# Designing an antibody Fv against a Paenibacillus spore coat protein

Target, Paenibacillus spore coat protein: MNNHQMQPLSVKELEYISDSISNEDMQIKLCSAAAISSQTPAIQQACMQYVRIHEQHLQRLADSIRQHEALAPSHMQ

Starting Fv (chains H: and L:, each numbered sequentially; target residues go unprefixed): VH: QVQLQQPGAELVKPGASVKLSCKASGYTFTDHRMHWVKQRPGRGLEWIGRIFPGDGVTKYNEKFKSKATLTVDKPSSTAYMQLSSLTSEDSAVYYCARDNVYLLISFAYWGQGTTLTVSS VL: QAVVTQESALTTSPGETVTLTCRSSTGAVTRFMLRNWVQEKPDHLFTGLIGGFSSRAPGVPARFSGSLIGDKAALTITGAQTEDEAIYFCALKIGLVSVFGGGTKLTVL

The predicted pose of the binder on its target:
């Protein structure tokens, strides 16, 4: 079955995604700070790779919320 | 029209508990989360926590975890916050605020607040 | 614990554009952070203005907009009106909690 119409996310699903975004954003900030303060090039490189990968993941999560925000039922507003 | 009705004032003694109410109307009570916010003069606003009336699940600011308990009564469309072991630091205006989760607006509609005075 | 910082007071005039800012002690306010702006008028009259990634609440005048400016969240009032005189609070979702700023008193003279 090919469903071209996405269903609105439930309150629980939206909360889970928004919490995941907020937590990962905090982890990125912590790792960025560690990279800036480290004198070990391997740690700096690992933290920068972590930041790049997880910023892409954050973008996909945020896009998912925006996509489903547009689908919200009018009675839920 | 969304309305959140709170009593205007409560006067309680230190060491007691109080249960503050927030009666909702104008929407399906179980479809949106209810937040609670503390306001003290000169201290701004503090988020206490929220409850989803649909399943009763709560989340709390860690600062308030041992102070506040959030509950709902679905038949009366009323949210409650119990505050325990009251001290003068608990004297404040307390608001309930409904979100709009689909627009990710956490504090869309507000009650008028209950002024809690903790005094001997 | 996280601290959210706002200007304590700003003054503007009717018709002017004014921008309020909101900074987090945990780092930059990024496009991924959920941001809320709330208006308080006398007496304890609170209205949600902006939420999410800068979505305007239904019924809020179009002169109110949310944005990011550098590493801060911003609320811009384009063409301020005398009834916009109020206290404006920012709330940022940091981890699992919402943290309010101290509020900005906006005077419109």

All structures and binding outcomes here are computed, not measured.

## Step 1: H:p.Arg98Ile + L:p.Leu34Tyr + L:p.Lys93Arg

Are these replacements predicted to bind more strongly than the starting design?

Result: Yes, stronger binding is predicted, and this becomes the baseline.

H:Ile98 in CDR-H3 trades a hydrogen bond to the Gln77 backbone for nonpolar contact with Met76. L:Tyr34 in CDR-L1 packs against and hydrogen-bonds to Ser18, which leucine only grazed. L:Arg93 in CDR-L3 preserves lysine's contacts, including the Asp19 salt bridge. Any of the three could contribute.

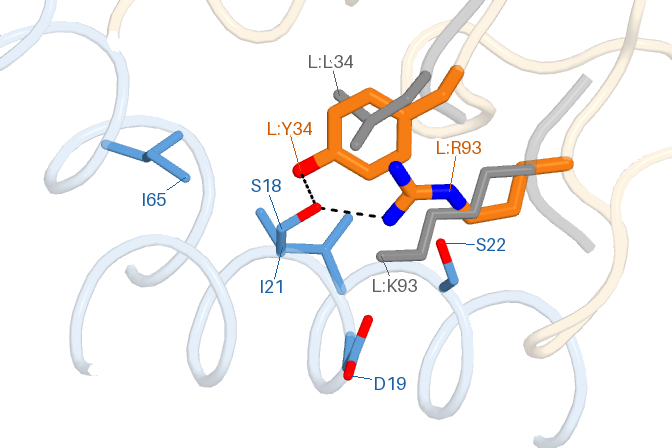
L:p.Lys93Arg and L:p.Leu34Tyr near Ser18, Asp19 and Ser22, with old side chains gray, new ones orange and target residues blue. Throughout, dashed lines are the polar contacts of just the one model drawn; some don't hold up in repeat predictions, and the text doesn't count them.

## Step 2: H:p.Tyr27Lys + H:p.Arg33His

Should this CDR-H1 pair be considered a predicted gain-of-binding variant?

Result: No, it is predicted to lose binding heavily.

H:Tyr27 lay against Met76, and H:Arg33 formed salt bridges with Glu15 and Asp19. The variant cannot be placed reliably, but shorter, mostly neutral histidine is probably a poor partner for those acids.

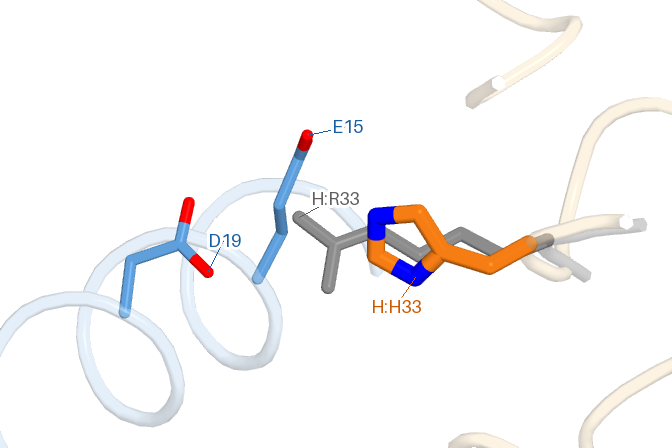
H:p.Arg33His beside Glu15 and Asp19.

## Step 3: H:p.Arg33Phe + L:p.Phe53Trp

Does predicted binding get worse or better with this pair?

Result: Worse, most likely.

H:Phe33 touches Val11 and Glu15 but cannot form arginine's salt bridges. L:Trp53 in CDR-L2 adds Ala62 and Ile65 to its contacts with Ile21 and Arg66. The extra packing apparently fails to repay the lost charge pairing.

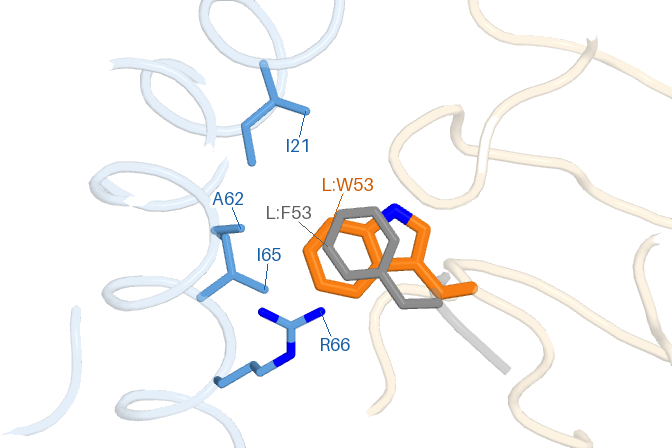
L:p.Phe53Trp among Ile21, Ala62, Ile65 and Arg66.

## Step 4: H:p.Arg50Lys + H:p.Asp55Glu + L:p.Gly95Trp

Might this variant be expected to bind more poorly?

Result: Yes, much poorer binding is expected.

In CDR-H2, H:Arg50 paired with Asp19 and H:Asp55 with Lys12. L:Gly95 in CDR-L3 skimmed Ser22, Asn23 and Met26. No dependable structure emerges. The charges are conserved, so altered reach or crowding by tryptophan may be responsible.

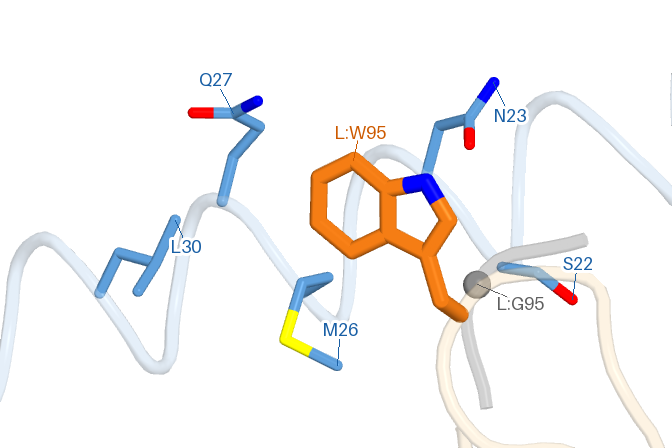
L:p.Gly95Trp near Ser22, Asn23 and Met26.

## Step 5: H:p.Leu103Lys + L:p.Phe32Gln + L:p.Leu96Val

Does this trio strengthen modelled binding?

Result: No; it roughly matches the baseline, which stands.

H:Lys103 in CDR-H3 shifts contact from Ala72 to Ser74. L:Gln32 in CDR-L1 keeps Leu58, loses Ala62 and hydrogen-bonds to Gln59. Smaller L:Val96 keeps Asp19 but loses Asn23. Gains and losses may cancel.

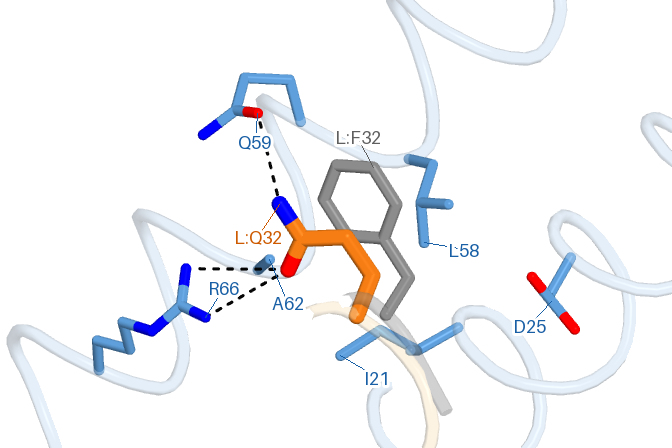
L:p.Phe32Gln near Leu58, Gln59 and Ala62.

## Step 6: H:p.Asp55Glu + H:p.Tyr102Val

Should we count this pair as a predicted gain of binding?

Result: No, it loses binding in the model.

The H:Tyr102 ring in CDR-H3 spanned Val11, Leu14, Ala72 and Pro73, a nonpolar patch that valine seems too small to cover. However, Lys12's partner also changes, and the variant's placement is uncertain.

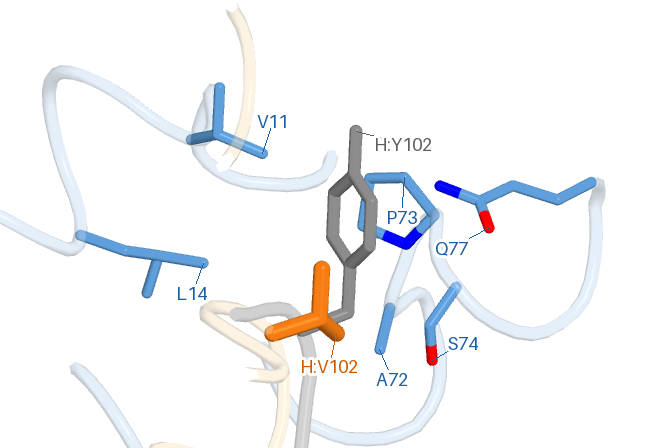
H:p.Tyr102Val near Val11, Leu14, Ala72 and Pro73.

## Step 7: H:p.Asn100His

Is binding predicted to get worse or better here?

Result: Most likely neither, so the baseline stays.

Histidine keeps this CDR-H3 position against Met76 and adds packing and a hydrogen bond to Ser74's backbone. Meanwhile H:His32 loses its bond to the Gln77 backbone, perhaps offsetting the gain.

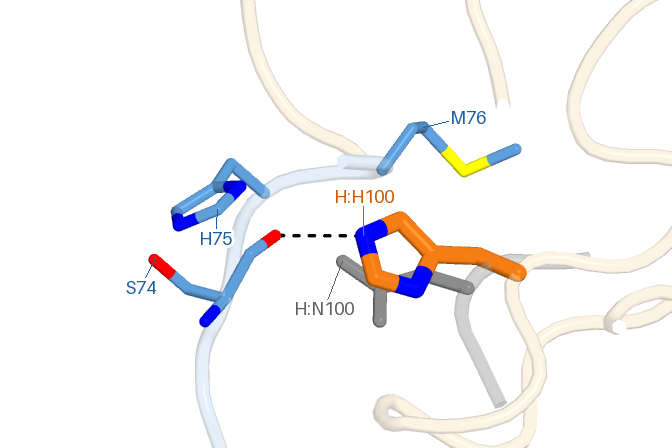
H:p.Asn100His beside Ser74, His75 and Met76.

## Step 8: H:p.Asn100His + L:p.Phe32Trp + L:p.Met33Gln + L:p.Ala57Val

Might these four be expected to weaken binding?

Result: No; the variant should bind better, and it becomes the baseline.

H:His100 repeats the contacts that were neutral alone. L:Trp32 keeps Leu58 and Ala62 but leaves Gln59, while position L:57 makes no lasting contact before or after. Where methionine brushed Asp25 and Lys29, the L:Gln33 amide hydrogen-bonds to Lys29, a plausible but unisolated source of improvement.

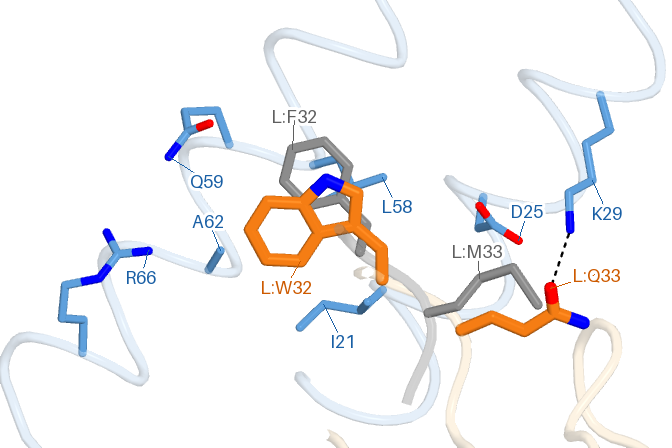
L:p.Phe32Trp and L:p.Met33Gln near Lys29, Leu58 and Ala62.

## Step 9: H:p.His100Asn + L:p.Trp32Phe + L:p.Tyr34Leu

Do these reversions bring about stronger predicted binding?

Result: No; predicted binding is about level, and the baseline stands.

H:Asn100 gives up Ser74, L:Phe32 regains Gln59, and L:Leu34 loses Ile21 and the Ser18 hydrogen bond. New bonds elsewhere, to Gln59 and Gln77, may compensate. The three replaced residues thus seem dispensable as a group.

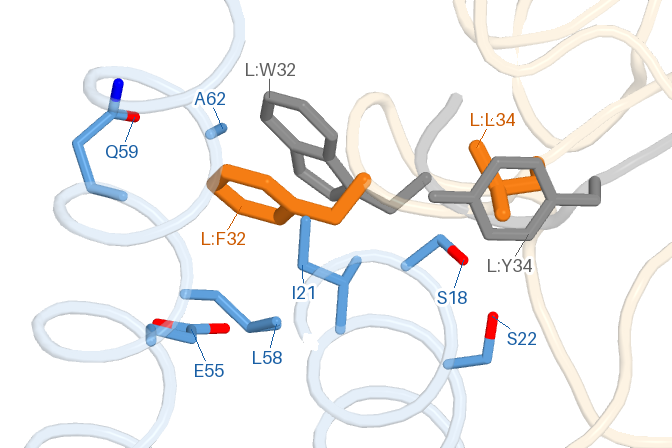
L:p.Trp32Phe and L:p.Tyr34Leu near Ser18, Ile21, Leu58 and Gln59.

## Step 10: H:p.Arg33Lys + H:p.His100Gln + H:p.Val101Asn + H:p.Tyr109Ile

Should this be considered a gain-of-binding variant in the model?

Result: No, a large loss is predicted.

H:Lys33 remains positive yet forms neither of arginine's salt bridges. Valine at H:101 nestled against Val11, Leu14 and Glu15, whereas polar asparagine only skims Leu14. H:Gln100 loses Ser74, and H:Ile109 scarcely reaches Met76. Several losses probably add up.

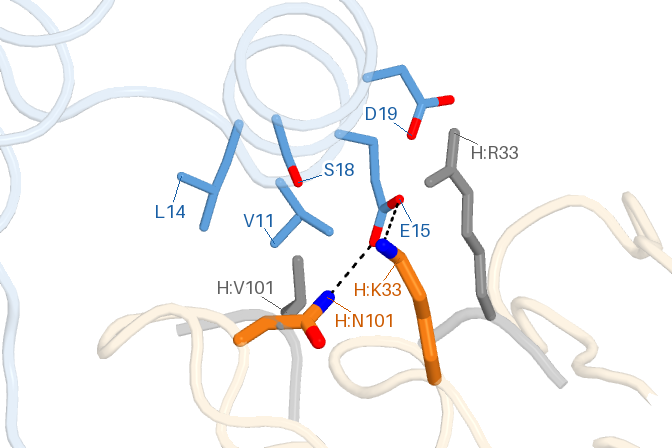
H:p.Arg33Lys and H:p.Val101Asn near Val11, Leu14, Glu15 and Asp19.

## Step 11: H:p.Tyr27Arg + H:p.Asp31Glu + H:p.Asp55Thr + H:p.His100Phe

Will modelled binding get worse or better with this set?

Result: Much worse, most likely.

The original residues contacted Met76, Val11, Lys12 and Ser74/Met76, respectively. Threonine cannot form the Lys12 salt bridge, and arginine puts charge beside nonpolar Met76. Without a trustworthy structure, these remain possible explanations only.

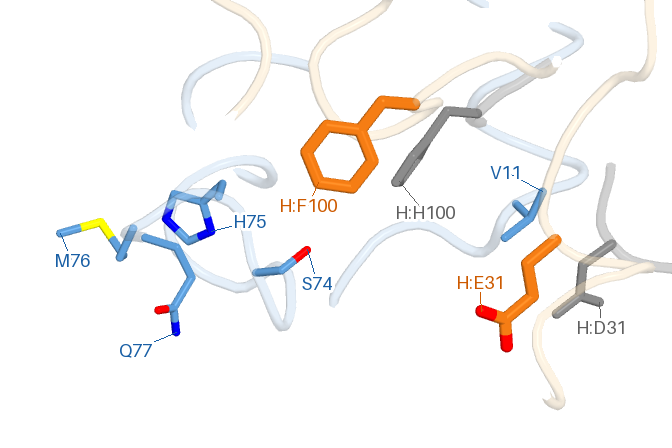
H:p.His100Phe and H:p.Asp31Glu near Val11, Ser74 and Met76.

## Step 12: L:p.Ser55His

Might this replacement be expected to impair binding?

Result: No; binding should be similar, and the baseline stays.

Serine at this CDR-L2 position has no persistent target contact, and histidine merely grazes Glu69, probably too little to matter.

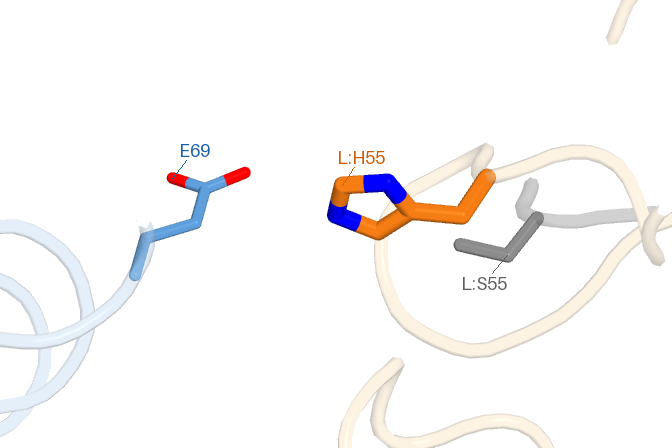
L:p.Ser55His near Glu69.

## Step 13: H:p.Arg50Lys + H:p.Asp55Glu + L:p.Ala28Val + L:p.Tyr34Arg

Do these replacements yield stronger computed binding?

Result: No, computed binding weakens sharply.

H:Lys50 loses the Asp19 salt bridge, whereas H:Glu55 still pairs with Lys12. L:Val28 retains the backbone bond to Lys29. L:Arg34 still hydrogen-bonds to Ser18 but no longer packs against it or Ile21. Both variants carrying H:Lys50 fare badly, though it is never tested alone.

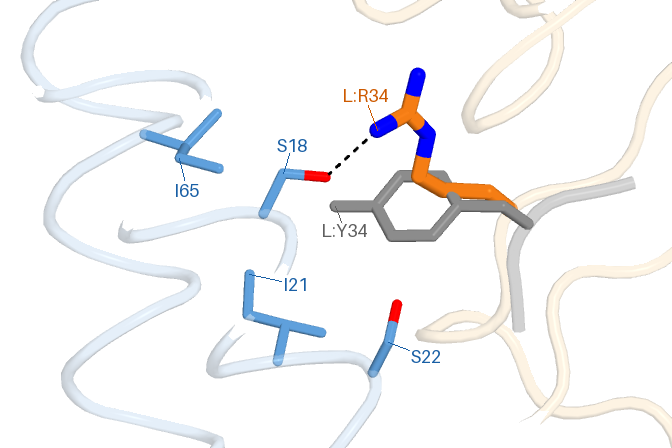
L:p.Tyr34Arg near Ser18, Ile21 and Ser22.

## Step 14: L:p.Gly95Glu

Is this a predicted gain-of-binding variant?

Result: No, it is predicted to lose binding.

Glutamate reaches Met26, which glycine hardly touched. Despite some gains elsewhere, L:Arg93 loses Ser22, L:Leu96 loses Asn23, and L:Ala28 loses its Lys29 bond. Together with the tryptophan variant, this suggests that a large side chain here unsettles the fit against the helix.

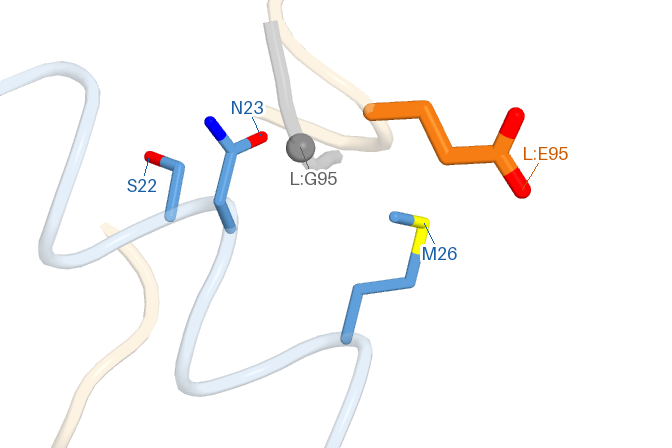
L:p.Gly95Glu beside Ser22, Asn23 and Met26.

## Step 15: L:p.Arg31Glu

Does this charge reversal make predicted binding worse or better?

Result: Better, most likely, and it becomes the baseline.

Arginine at this CDR-L1 position had no stable partner. Glutamate forms a salt bridge with Arg66, while L:Trp32 gains contact with Arg66 and H:Thr28 bonds to Gln77. This lone replacement earns the credit, probably through better charge matching.

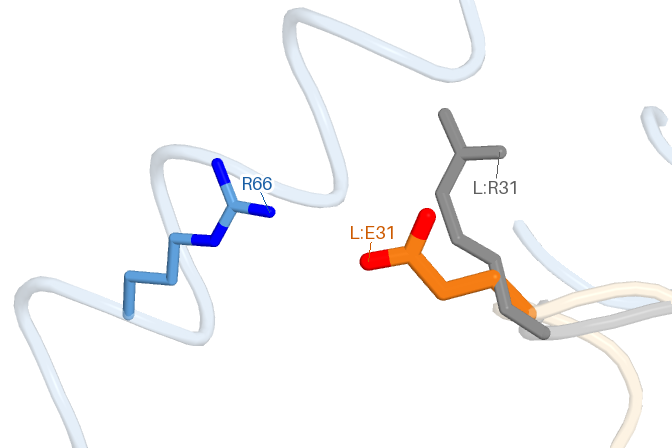
L:p.Arg31Glu beside Arg66.

## Step 16: L:p.Thr26Ile + L:p.Ile94Tyr

Might this pair be expected to bind more poorly?

Result: No; it should bind better, and it becomes the baseline.

L:Ile26, like threonine, only brushes Lys29. L:Tyr94 in CDR-L3 rests against Met26, which isoleucine scarcely reached, and aromatic rings suit methionine. L:Thr30 also gains a hydrogen bond to Lys29, and L:Trp32 reaches Ile21. Tyrosine is the likelier contributor, though neither replacement is isolated.

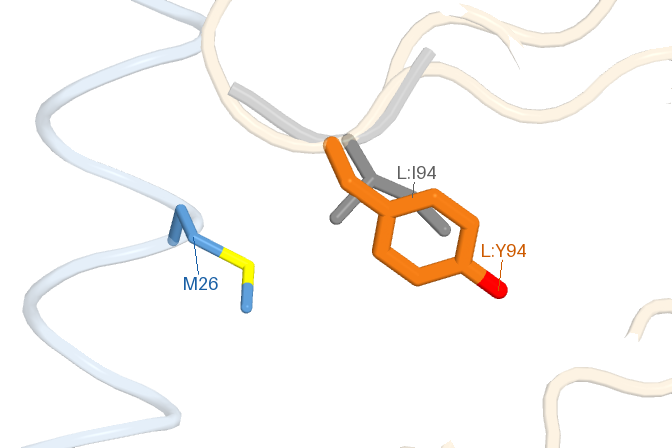
L:p.Ile94Tyr beside Met26.

## Step 17: H:p.Thr28Ile + L:p.Pro58Gln

Does this pair bring about stronger predicted binding?

Result: No; predicted binding roughly matches the baseline, which stands.

Neither original residue holds a lasting contact in this baseline. H:Ile28 packs against Gln77 with a backbone hydrogen bond, and L:Gln58 packs against and bonds to His75. The contacts do not explain the lack of gain.

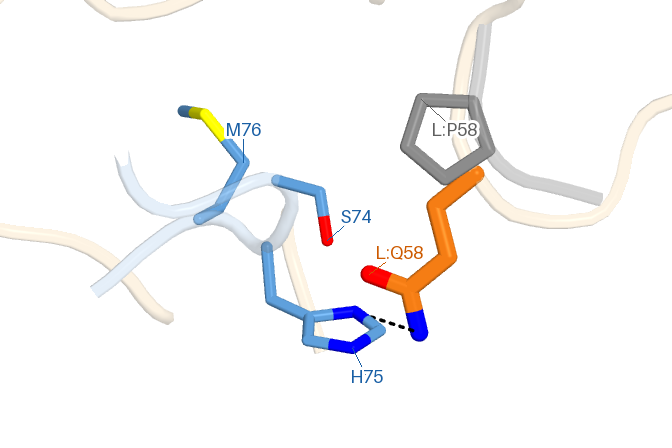
L:p.Pro58Gln near Ser74, His75 and Met76.

## What the target wants

The best design comes from step 16 and carries the replacements of steps 1, 8, 15 and 16. It is predicted to bind far better than the starting Fv, with a confidently modelled interface.

Final Fv: VH: QVQLQQPGAELVKPGASVKLSCKASGYTFTDHRMHWVKQRPGRGLEWIGRIFPGDGVTKYNEKFKSKATLTVDKPSSTAYMQLSSLTSEDSAVYYCAIDHVYLLISFAYWGQGTTLTVSS VL: QAVVTQESALTTSPGETVTLTCRSSIGAVTEWQYRNWVQEKPDHLFTGLIGGFSSRVPGVPARFSGSLIGDKAALTITGAQTEDEAIYFCALRYGLVSVFGGGTKLTVL

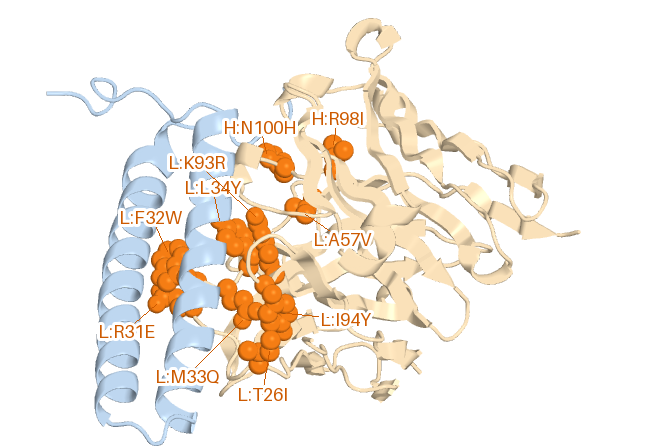
The final complex, with the target pale blue, the binder pale orange and side chains that differ from the start as orange spheres.

The predictions favor matched charges along the first helix: arginines at H:33, H:50 and L:93 for the acidic Glu15/Asp19 patch, and aspartate at H:55 for Lys12. They also favor glutamate over arginine at L:31, although its Arg66 salt bridge does not persist in the final model.

Nonpolar patches appear to want hydrophobic or aromatic cover: H:Val101 and H:Tyr102 on Val11 and Leu14, H:Tyr27 and H:Tyr109 on Met76, and L:Tyr94 on Met26. Lys29 takes hydrogen bonds from L:Thr30, L:Gln33 and the L:Ala28 backbone. Positions L:32 and H:100 seem more tolerant.

The predictions argue against large side chains at L:Gly95, whose backbone bonds to Ser22. Mostly on the evidence of combined replacements, they also disfavor swapping H:Arg33 or H:Arg50 even for lysine, altering H:Asp55, and shrinking the nonpolar cover or making it polar. Extra contacts with the target's tail bring no predicted gain on their own.